# Mutations in a minibinder against a Legionella anti-anti-sigma factor

The binder covered a mostly helical surface of a Legionella anti-anti-sigma factor, where nonpolar side chains lay among arginines and acidic residues. The starting design, a minibinder of 63 residues, placed two helices against this surface. All structures and binding outcomes described here came from computer prediction, and none was measured in an experiment.

Target sequence: MNSSSFIPAEHLLFTTVEAERKRLLDYCCSSTGKLLTIDLNKVSQCDSAGLAFLIEFKRLARIYNKQGKIKGITNAIFALAEFCGVDQILVEEHQE

Starting binder: PSVEEDFEAMEKFAATLARKARETAARVRRNGGRSAADRRLLRELRRGAYEVRAFIERVRRSQ

A model of the two together, with the target as the first chain:
Amino acid sequence: MNSSSFIPAEHLLFTTVEAERKRLLDYCCSSTGKLLTIDLNKVSQCDSAGLAFLIEFKRLARIYNKQGKIKGITNAIFALAEFCGVDQILVEEHQE
Amino acid sequence: PSVEEDFEAMEKFAATLARKARETAARVRRNGGRSAADRRLLRELRRGAYEVRAFIERVRRSQ
Repeated sequence: MNSSSFIPAEHLLFTTVEAERKRLLDYCCSSTGKLLTIDLNKVSQCDSAGLAFLIEFKRLARIYNKQGKIKGITNAIFALAEFCGVDQILVEEHQE
Repeated sequence: PSVEEDFEAMEKFAATLARKARETAARVRRNGGRSAADRRLLRELRRGAYEVRAFIERVRRSQ
């Protein structure tokens, strides 16, 4: 619980990603290190918009000149990402 | 990297969903619409493509 990770709401869906992005922006702005982390451990539902939100996280990390790491990718989330062709983006670290 | 260049990954994602929707639609037509699973997948892919593009647009407007 003493992690500096961003923890999304349980549902990462089209209906929730705008509110989650506002929270993510606050996290990115207030973080003091070179590493931004999203922890997906509590996420039980993720659709295509949820994946777009994770790609946006990677974009924001780059804009803030930080490394963006995603932890807690479940088999279900990875399968969706692989089907949609974005799995490599989610697992890449410190890469352009 | 510029903000415009950073949108490339999300745009490619939306394009991939649209392409998969087109491929699935072709399969639905070939099978005479008999696969309920394929019809469901087509609906989900079309919705996903639309929603991802909507999200990209919202992000662009918030910049």

Each candidate was made from the best design so far, called the reference, and compared with it. Mutations were always in the binder.

1. Methionine went in place of Pro1, which rested against target Arg62 at the binder's N terminus. Computed binding was about the same, and the starting design remained the reference. Met1 found no steady partner, suggesting that the proline contact contributed little.

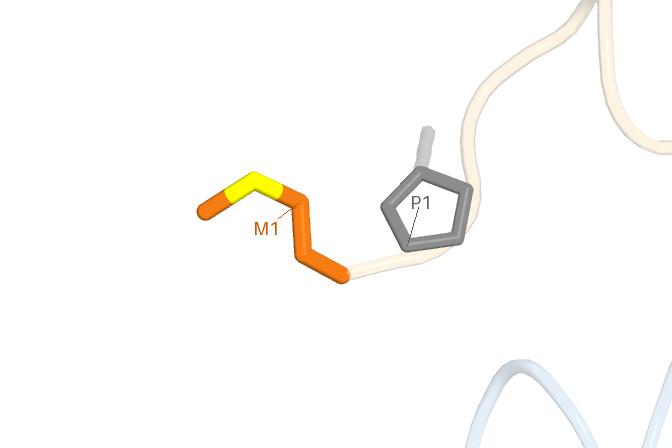
Methionine in place of Pro1, with the old binder laid onto the new pose, the old side chain gray and the new one orange; target residues, blue in close-ups, were too distant to draw here. The close-ups each come from a single predicted structure, whose polar contacts are dashed; the description keeps to bonds found in a majority of the models.

2. This candidate had phenylalanine in place of Glu51 and alanine in place of Val59, both in the second helix. Glu51 had touched target Phe14 near the like charge of Asp47, while Val59 had met target Arg21 and Glu56. Predicted binding was far weaker. No reliable pose emerged, so the effects of added bulk at one site and lost packing at the other could not be separated.

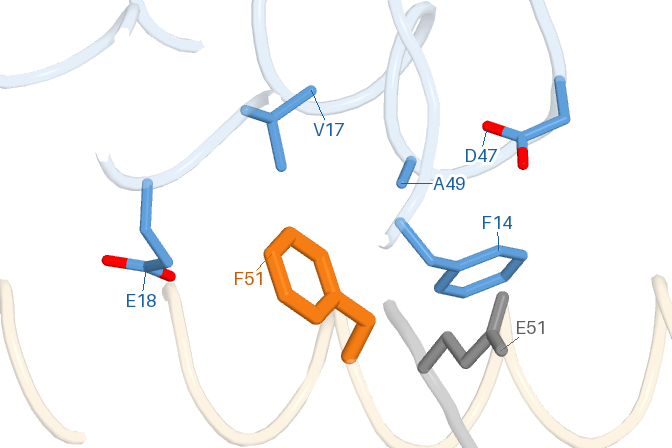
Phenylalanine in place of Glu51, with target Phe14, Val17, Glu18, Asp47 and Ala49.

3. Isoleucine was put in place of Val52, which sat in the second helix against target Ser48 and Ala52. The candidate scored far below the reference and could not be placed with confidence. Such small target residues let a helix approach closely, perhaps leaving no room for even one more carbon.

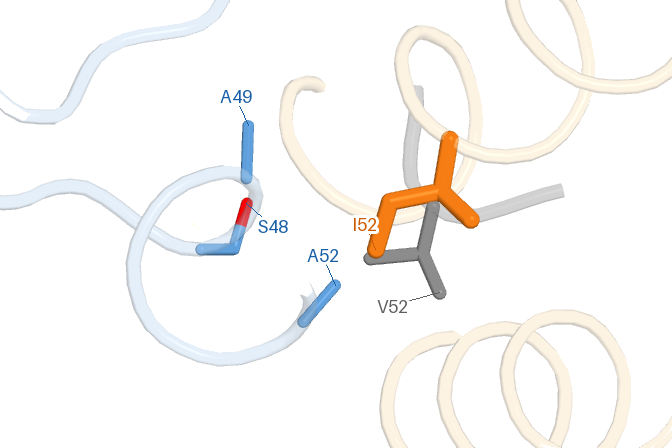
Isoleucine in place of Val52, with target Ser48, Ala49 and Ala52.

4. The first helix received tyrosine in place of Leu17, which had only grazed target Ser48 and Cys84. Computed binding went down sharply. Tyr17 packed against both residues, but binder Val52 lost its contact with target Ala52. The large ring may have wedged the neighboring helix away.

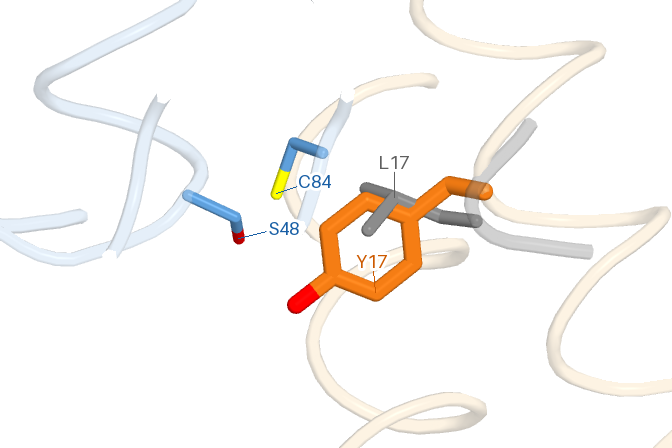
Tyrosine in place of Leu17, with target Ser48 and Cys84.

5. Valine went in place of both Ala9 and Phe55. Ala9, in the first helix, had brushed target Ile55 and Ile89; Phe55, in the second, had lain among target Val17, Arg21, Ala52, Phe53 and Glu56. The pair was expected to reduce affinity greatly, and it gave no dependable pose. Loss of the well-surrounded ring was a plausible cause, though this candidate did not isolate it.

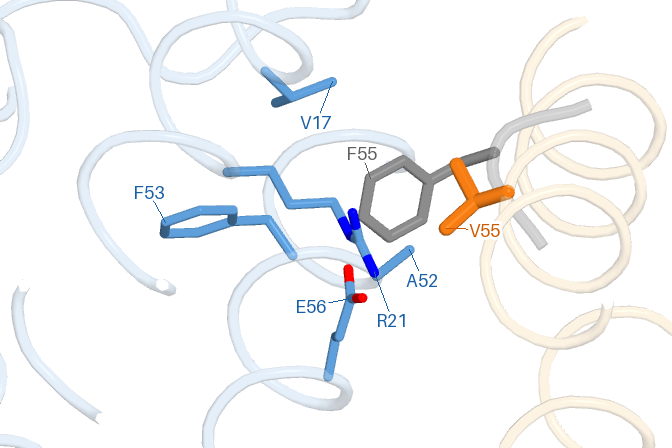
Valine in place of Phe55, with target Val17, Arg21, Ala52, Phe53 and Glu56.

6. Leucine went in place of both Phe13 and Glu51. From the first helix, Phe13 had covered target Ser48, Leu51, Ala52, Ile55, Cys84 and Val86, while Glu51 had touched target Phe14. Predicted binding was weaker. Leu13 kept all those partners except Ser48, and the binder's Leu51 still met Phe14. Binder Met10 traded target Glu56 for Ala52, Lys20 lost its hydrogen bond to the backbone of target Phe83, and the Gly48 backbone gained one to target Ser48. These mixed changes pointed to no single cause.

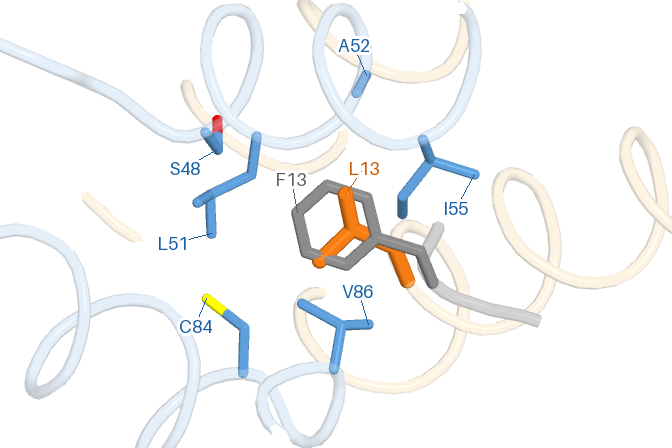
Leucine in place of Phe13, with target Ser48, Leu51, Ala52, Ile55, Cys84 and Val86.

7. The only mutation was leucine in place of Phe55, the ring surrounded by target Val17, Arg21, Ala52, Phe53 and Glu56. The modelled interface deteriorated severely, leaving no trustworthy pose. Since leucine is also hydrophobic, the site probably depended on the size or flat aromatic face of phenylalanine.

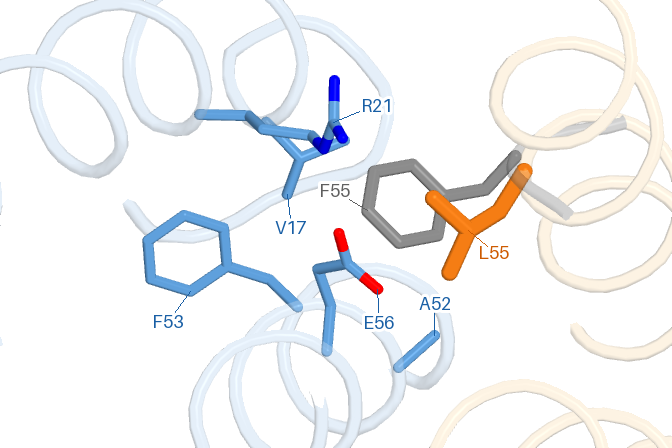
Leucine in place of Phe55, laid onto the earlier design's pose, with target Val17, Arg21, Ala52, Phe53 and Glu56.

8. Leucine in place of Phe13 was paired with aspartate in place of Glu51. The old ring had covered the patch around target Leu51 and Val86, and the glutamate had touched target Phe14. Computed binding went up, and this candidate became the reference. Leu13 packed against target Leu51, Ala52, Cys84 and Val86, while Asp51 stayed on Phe14, still near the like charge of Asp47. Binder Val3 gained contacts with target Arg59 and Arg62, and Lys20 again lost its hydrogen bond. Candidate 6 differed only at position 51, so aspartate was favored over leucine there, possibly because the site suited a polar group. The contribution of Leu13 itself remained unknown.

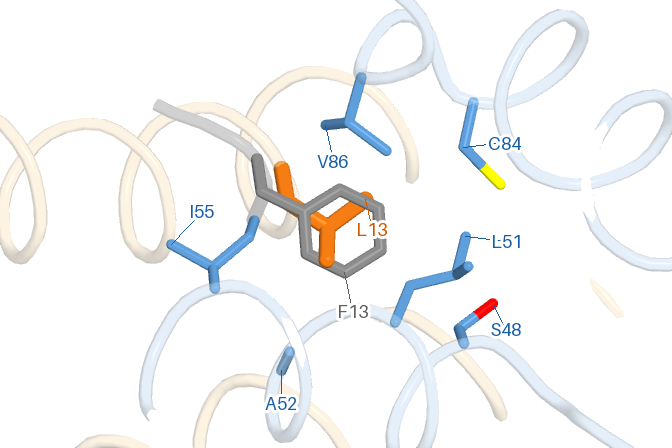
Leucine in place of Phe13, among target Ser48, Leu51, Ala52, Ile55, Cys84 and Val86.

9. Tyrosine went in place of Asp6, a first-helix residue that touched target Arg59 and formed a salt bridge with Arg62. The candidate scored above the reference and replaced it, carrying Leu13 and Asp51 forward. Tyr6 lay against target Ile55, Lys58, Arg59 and Ile89. Packing a ring against two isoleucines and the long stems of the basic side chains apparently outweighed the lost salt bridge. Binder Pro1 also gained a contact with target Glu92.

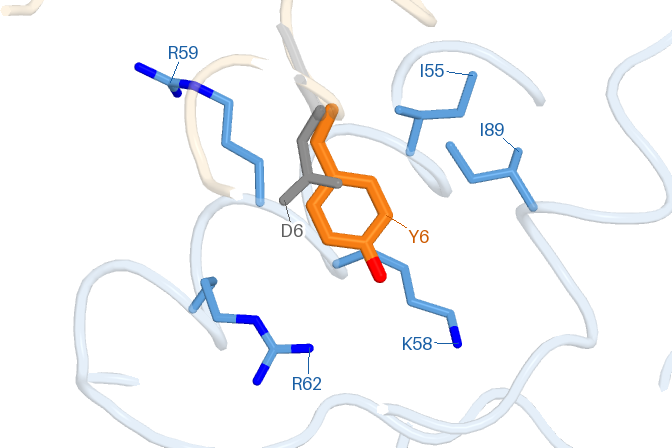
Tyrosine in place of Asp6, with target Ile55, Lys58, Arg59, Arg62 and Ile89.

10. This candidate carried glutamate in place of Leu13 and glutamine in place of Ala54. Leu13 had met target Leu51, Ala52, Cys84 and Val86, and Ala54, in the second helix, had met target Phe14. Predicted binding was much weaker, with no credible pose. Burying a charge in a nonpolar patch is costly and was a likely cause, although the larger glutamine could also have interfered.

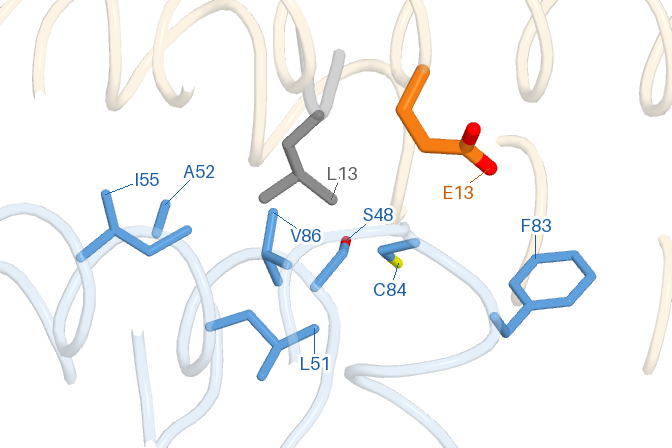
Glutamate in place of Leu13, with target residues including Leu51, Ala52, Cys84 and Val86.

11. Lysine was put in place of Val52, which lay against target Ser48 and Ala52. Computed binding went down steeply, and the binder's placement became uncertain. As with isoleucine, the side chain may have been too large for the space, with a buried charge perhaps adding to the cost.

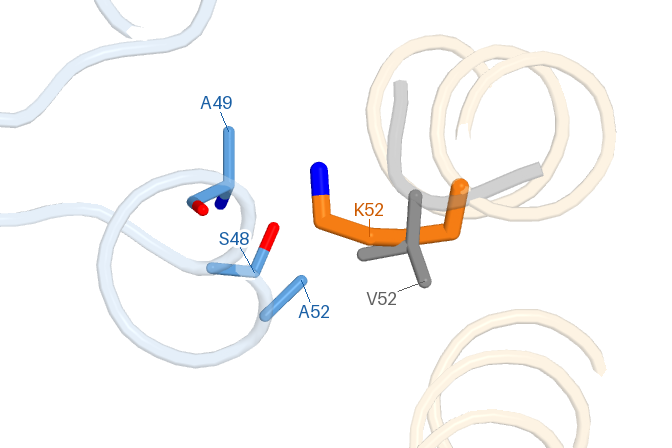
Lysine in place of Val52, with target Ser48, Ala49 and Ala52.

12. Isoleucine in place of Lys20 came with leucine in place of Asp51. Lys20 had reached from the first helix to target Phe83, and Asp51 had touched target Phe14. The candidate scored below the reference. Both contacts survived, binder Leu17 gained packing with target Cys84, and the Gly48 backbone formed a hydrogen bond to target Ser48, so the contacts did not explain the decline. It fitted the earlier disadvantage of leucine at position 51, but Ile20 could have contributed.

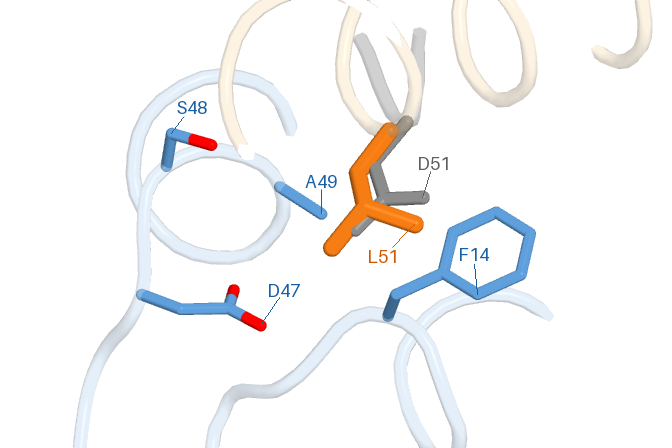
Leucine in place of Asp51, with target Phe14, Asp47, Ser48 and Ala49.

13. Serine went in place of Val3, and alanine in place of Gly48. Val3, early in the first helix, had leaned on target Arg59, Arg62 and Ile63; Gly48, in the second, had skimmed target Ser48. Predicted binding was essentially unchanged, and neither mutation was kept. Both new residues touched those partners only lightly, while binder Tyr6 added a contact with target Arg62. The valine's packing therefore seemed dispensable or easily offset.

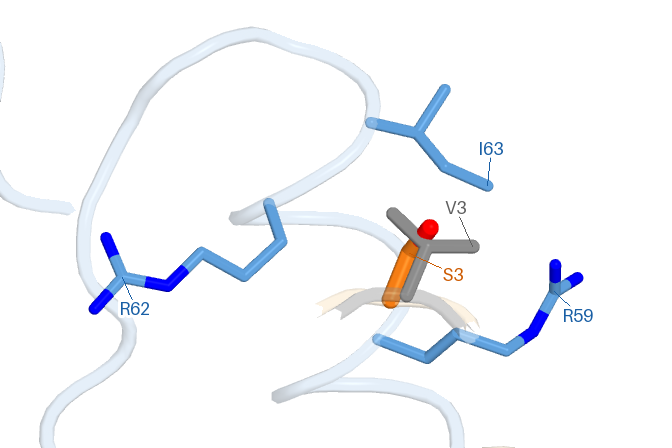
Serine in place of Val3, with target Arg59, Arg62 and Ile63.

14. Glutamine was put in place of Leu17, which made only faint contact with target Ser48 and Cys84. The candidate scored about level with the reference and was not adopted. Gln17 formed a hydrogen bond to Ser48 and packed against Cys84; binder Pro1 and Ala9 also reached target Ile89, and Met10 reached target Ala52. The flexible amide probably fitted where tyrosine had not, but its hydrogen bond may only have repaid the cost of shedding water.

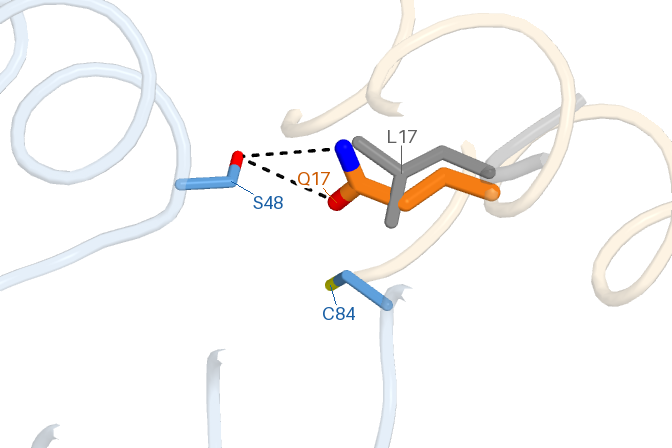
Glutamine in place of Leu17, with target Ser48 and Cys84.

15. Tyrosine went in place of Val3, which contacted target Arg59, Arg62 and Ile63. Computed binding held steady, so the reference stood. Tyr3 kept only Ile63, and binder Tyr6 picked up target Arg62. Together with the serine result, this suggested a permissive position at the edge of the interface.

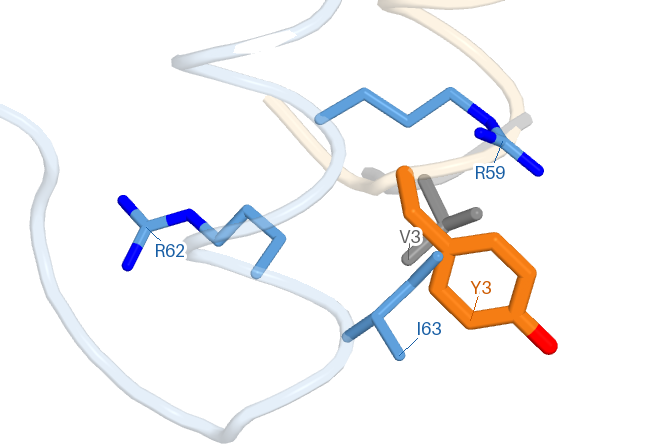
Tyrosine in place of Val3, with target Arg59, Arg62 and Ile63.

16. Asparagine in place of Pro1 was combined with lysine in place of Asp51. Pro1 had touched target Glu92 and made a backbone hydrogen bond to Arg62, while Asp51 had sat on target Phe14 near Asp47. No real change in affinity was expected, and the pair was not carried forward. Asn1 kept the backbone bond and added a hydrogen bond to Glu92. Lys51 kept Phe14 and formed a salt bridge with Asp47. Binder Leu17, Gly48 and Tyr50 gained contacts with target Cys84, Ser48 and Phe14, respectively. Competition from water may have left the new polar pairings with little net value.

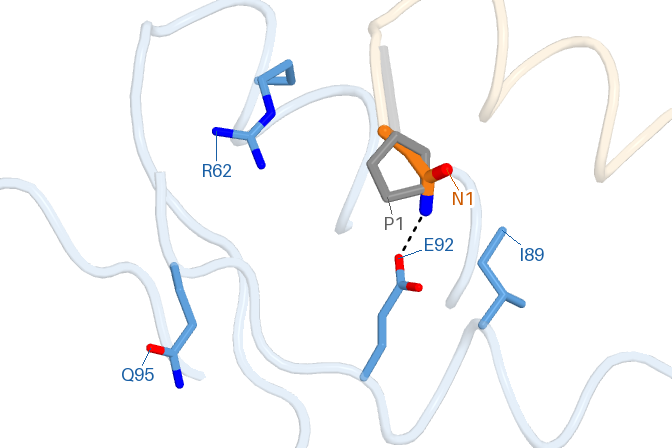
Asparagine in place of Pro1, with target Arg62, Ile89, Glu92 and Gln95.

17. Tryptophan went in place of Tyr6, which lay against target Ile55, Lys58, Arg59 and Ile89. The modelled interface deteriorated greatly. Trp6 lost Ile55 while keeping the other partners, binder Leu13 lost target Val86, and Pro1 lost target Glu92. The larger ring system may have displaced the first helix.

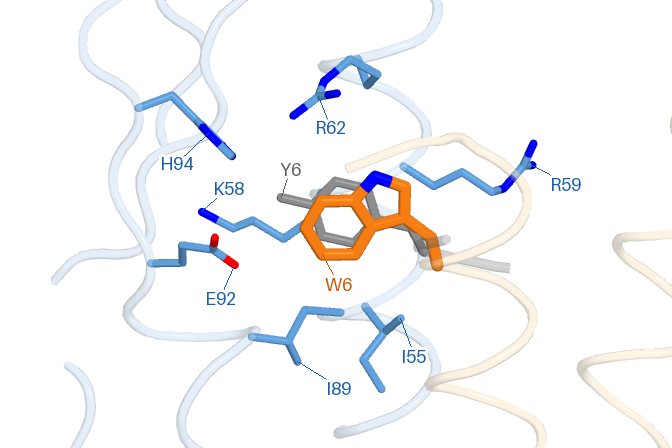
Tryptophan in place of Tyr6, with target residues including Ile55, Lys58, Arg59 and Ile89.

The best design was candidate 9, with tyrosine in place of Asp6, leucine in place of Phe13 and aspartate in place of Glu51. Its predicted binding was far stronger than that of the starting design, and its interface was modelled with confidence.

Final binder: PSVEEYFEAMEKLAATLARKARETAARVRRNGGRSAADRRLLRELRRGAYDVRAFIERVRRSQ

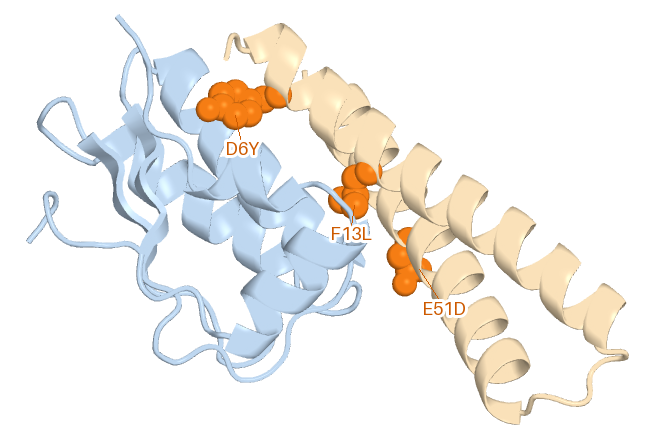
The whole final complex, with the target pale blue, the binder pale orange and the side chains that differed from the start as orange spheres.

## What the predictions favored

On the binder's first helix, the predictions favored tyrosine at position 6, against target Ile55, Lys58, Arg59 and Ile89, over both aspartate and tryptophan. Position 13 appeared to need a hydrophobic side chain for target Leu51, Ala52, Cys84 and Val86, with leucine in the best design. On the second helix, they favored a compact valine at 52, facing target Ser48 and Ala52, and phenylalanine at 55, among target Val17, Arg21 and Phe53. Position 51, beside target Phe14, accommodated either charge, whereas every candidate with a nonpolar residue there lost ground, always alongside a second mutation.

Binder positions 1 and 3 were tolerant, and extra hydrogen bonds or salt bridges did not reliably raise computed binding. The predictions argued against larger side chains at 52, smaller aliphatic ones at 55, a bulky ring at 17, tryptophan at 6 and, less certainly, a negative charge at 13.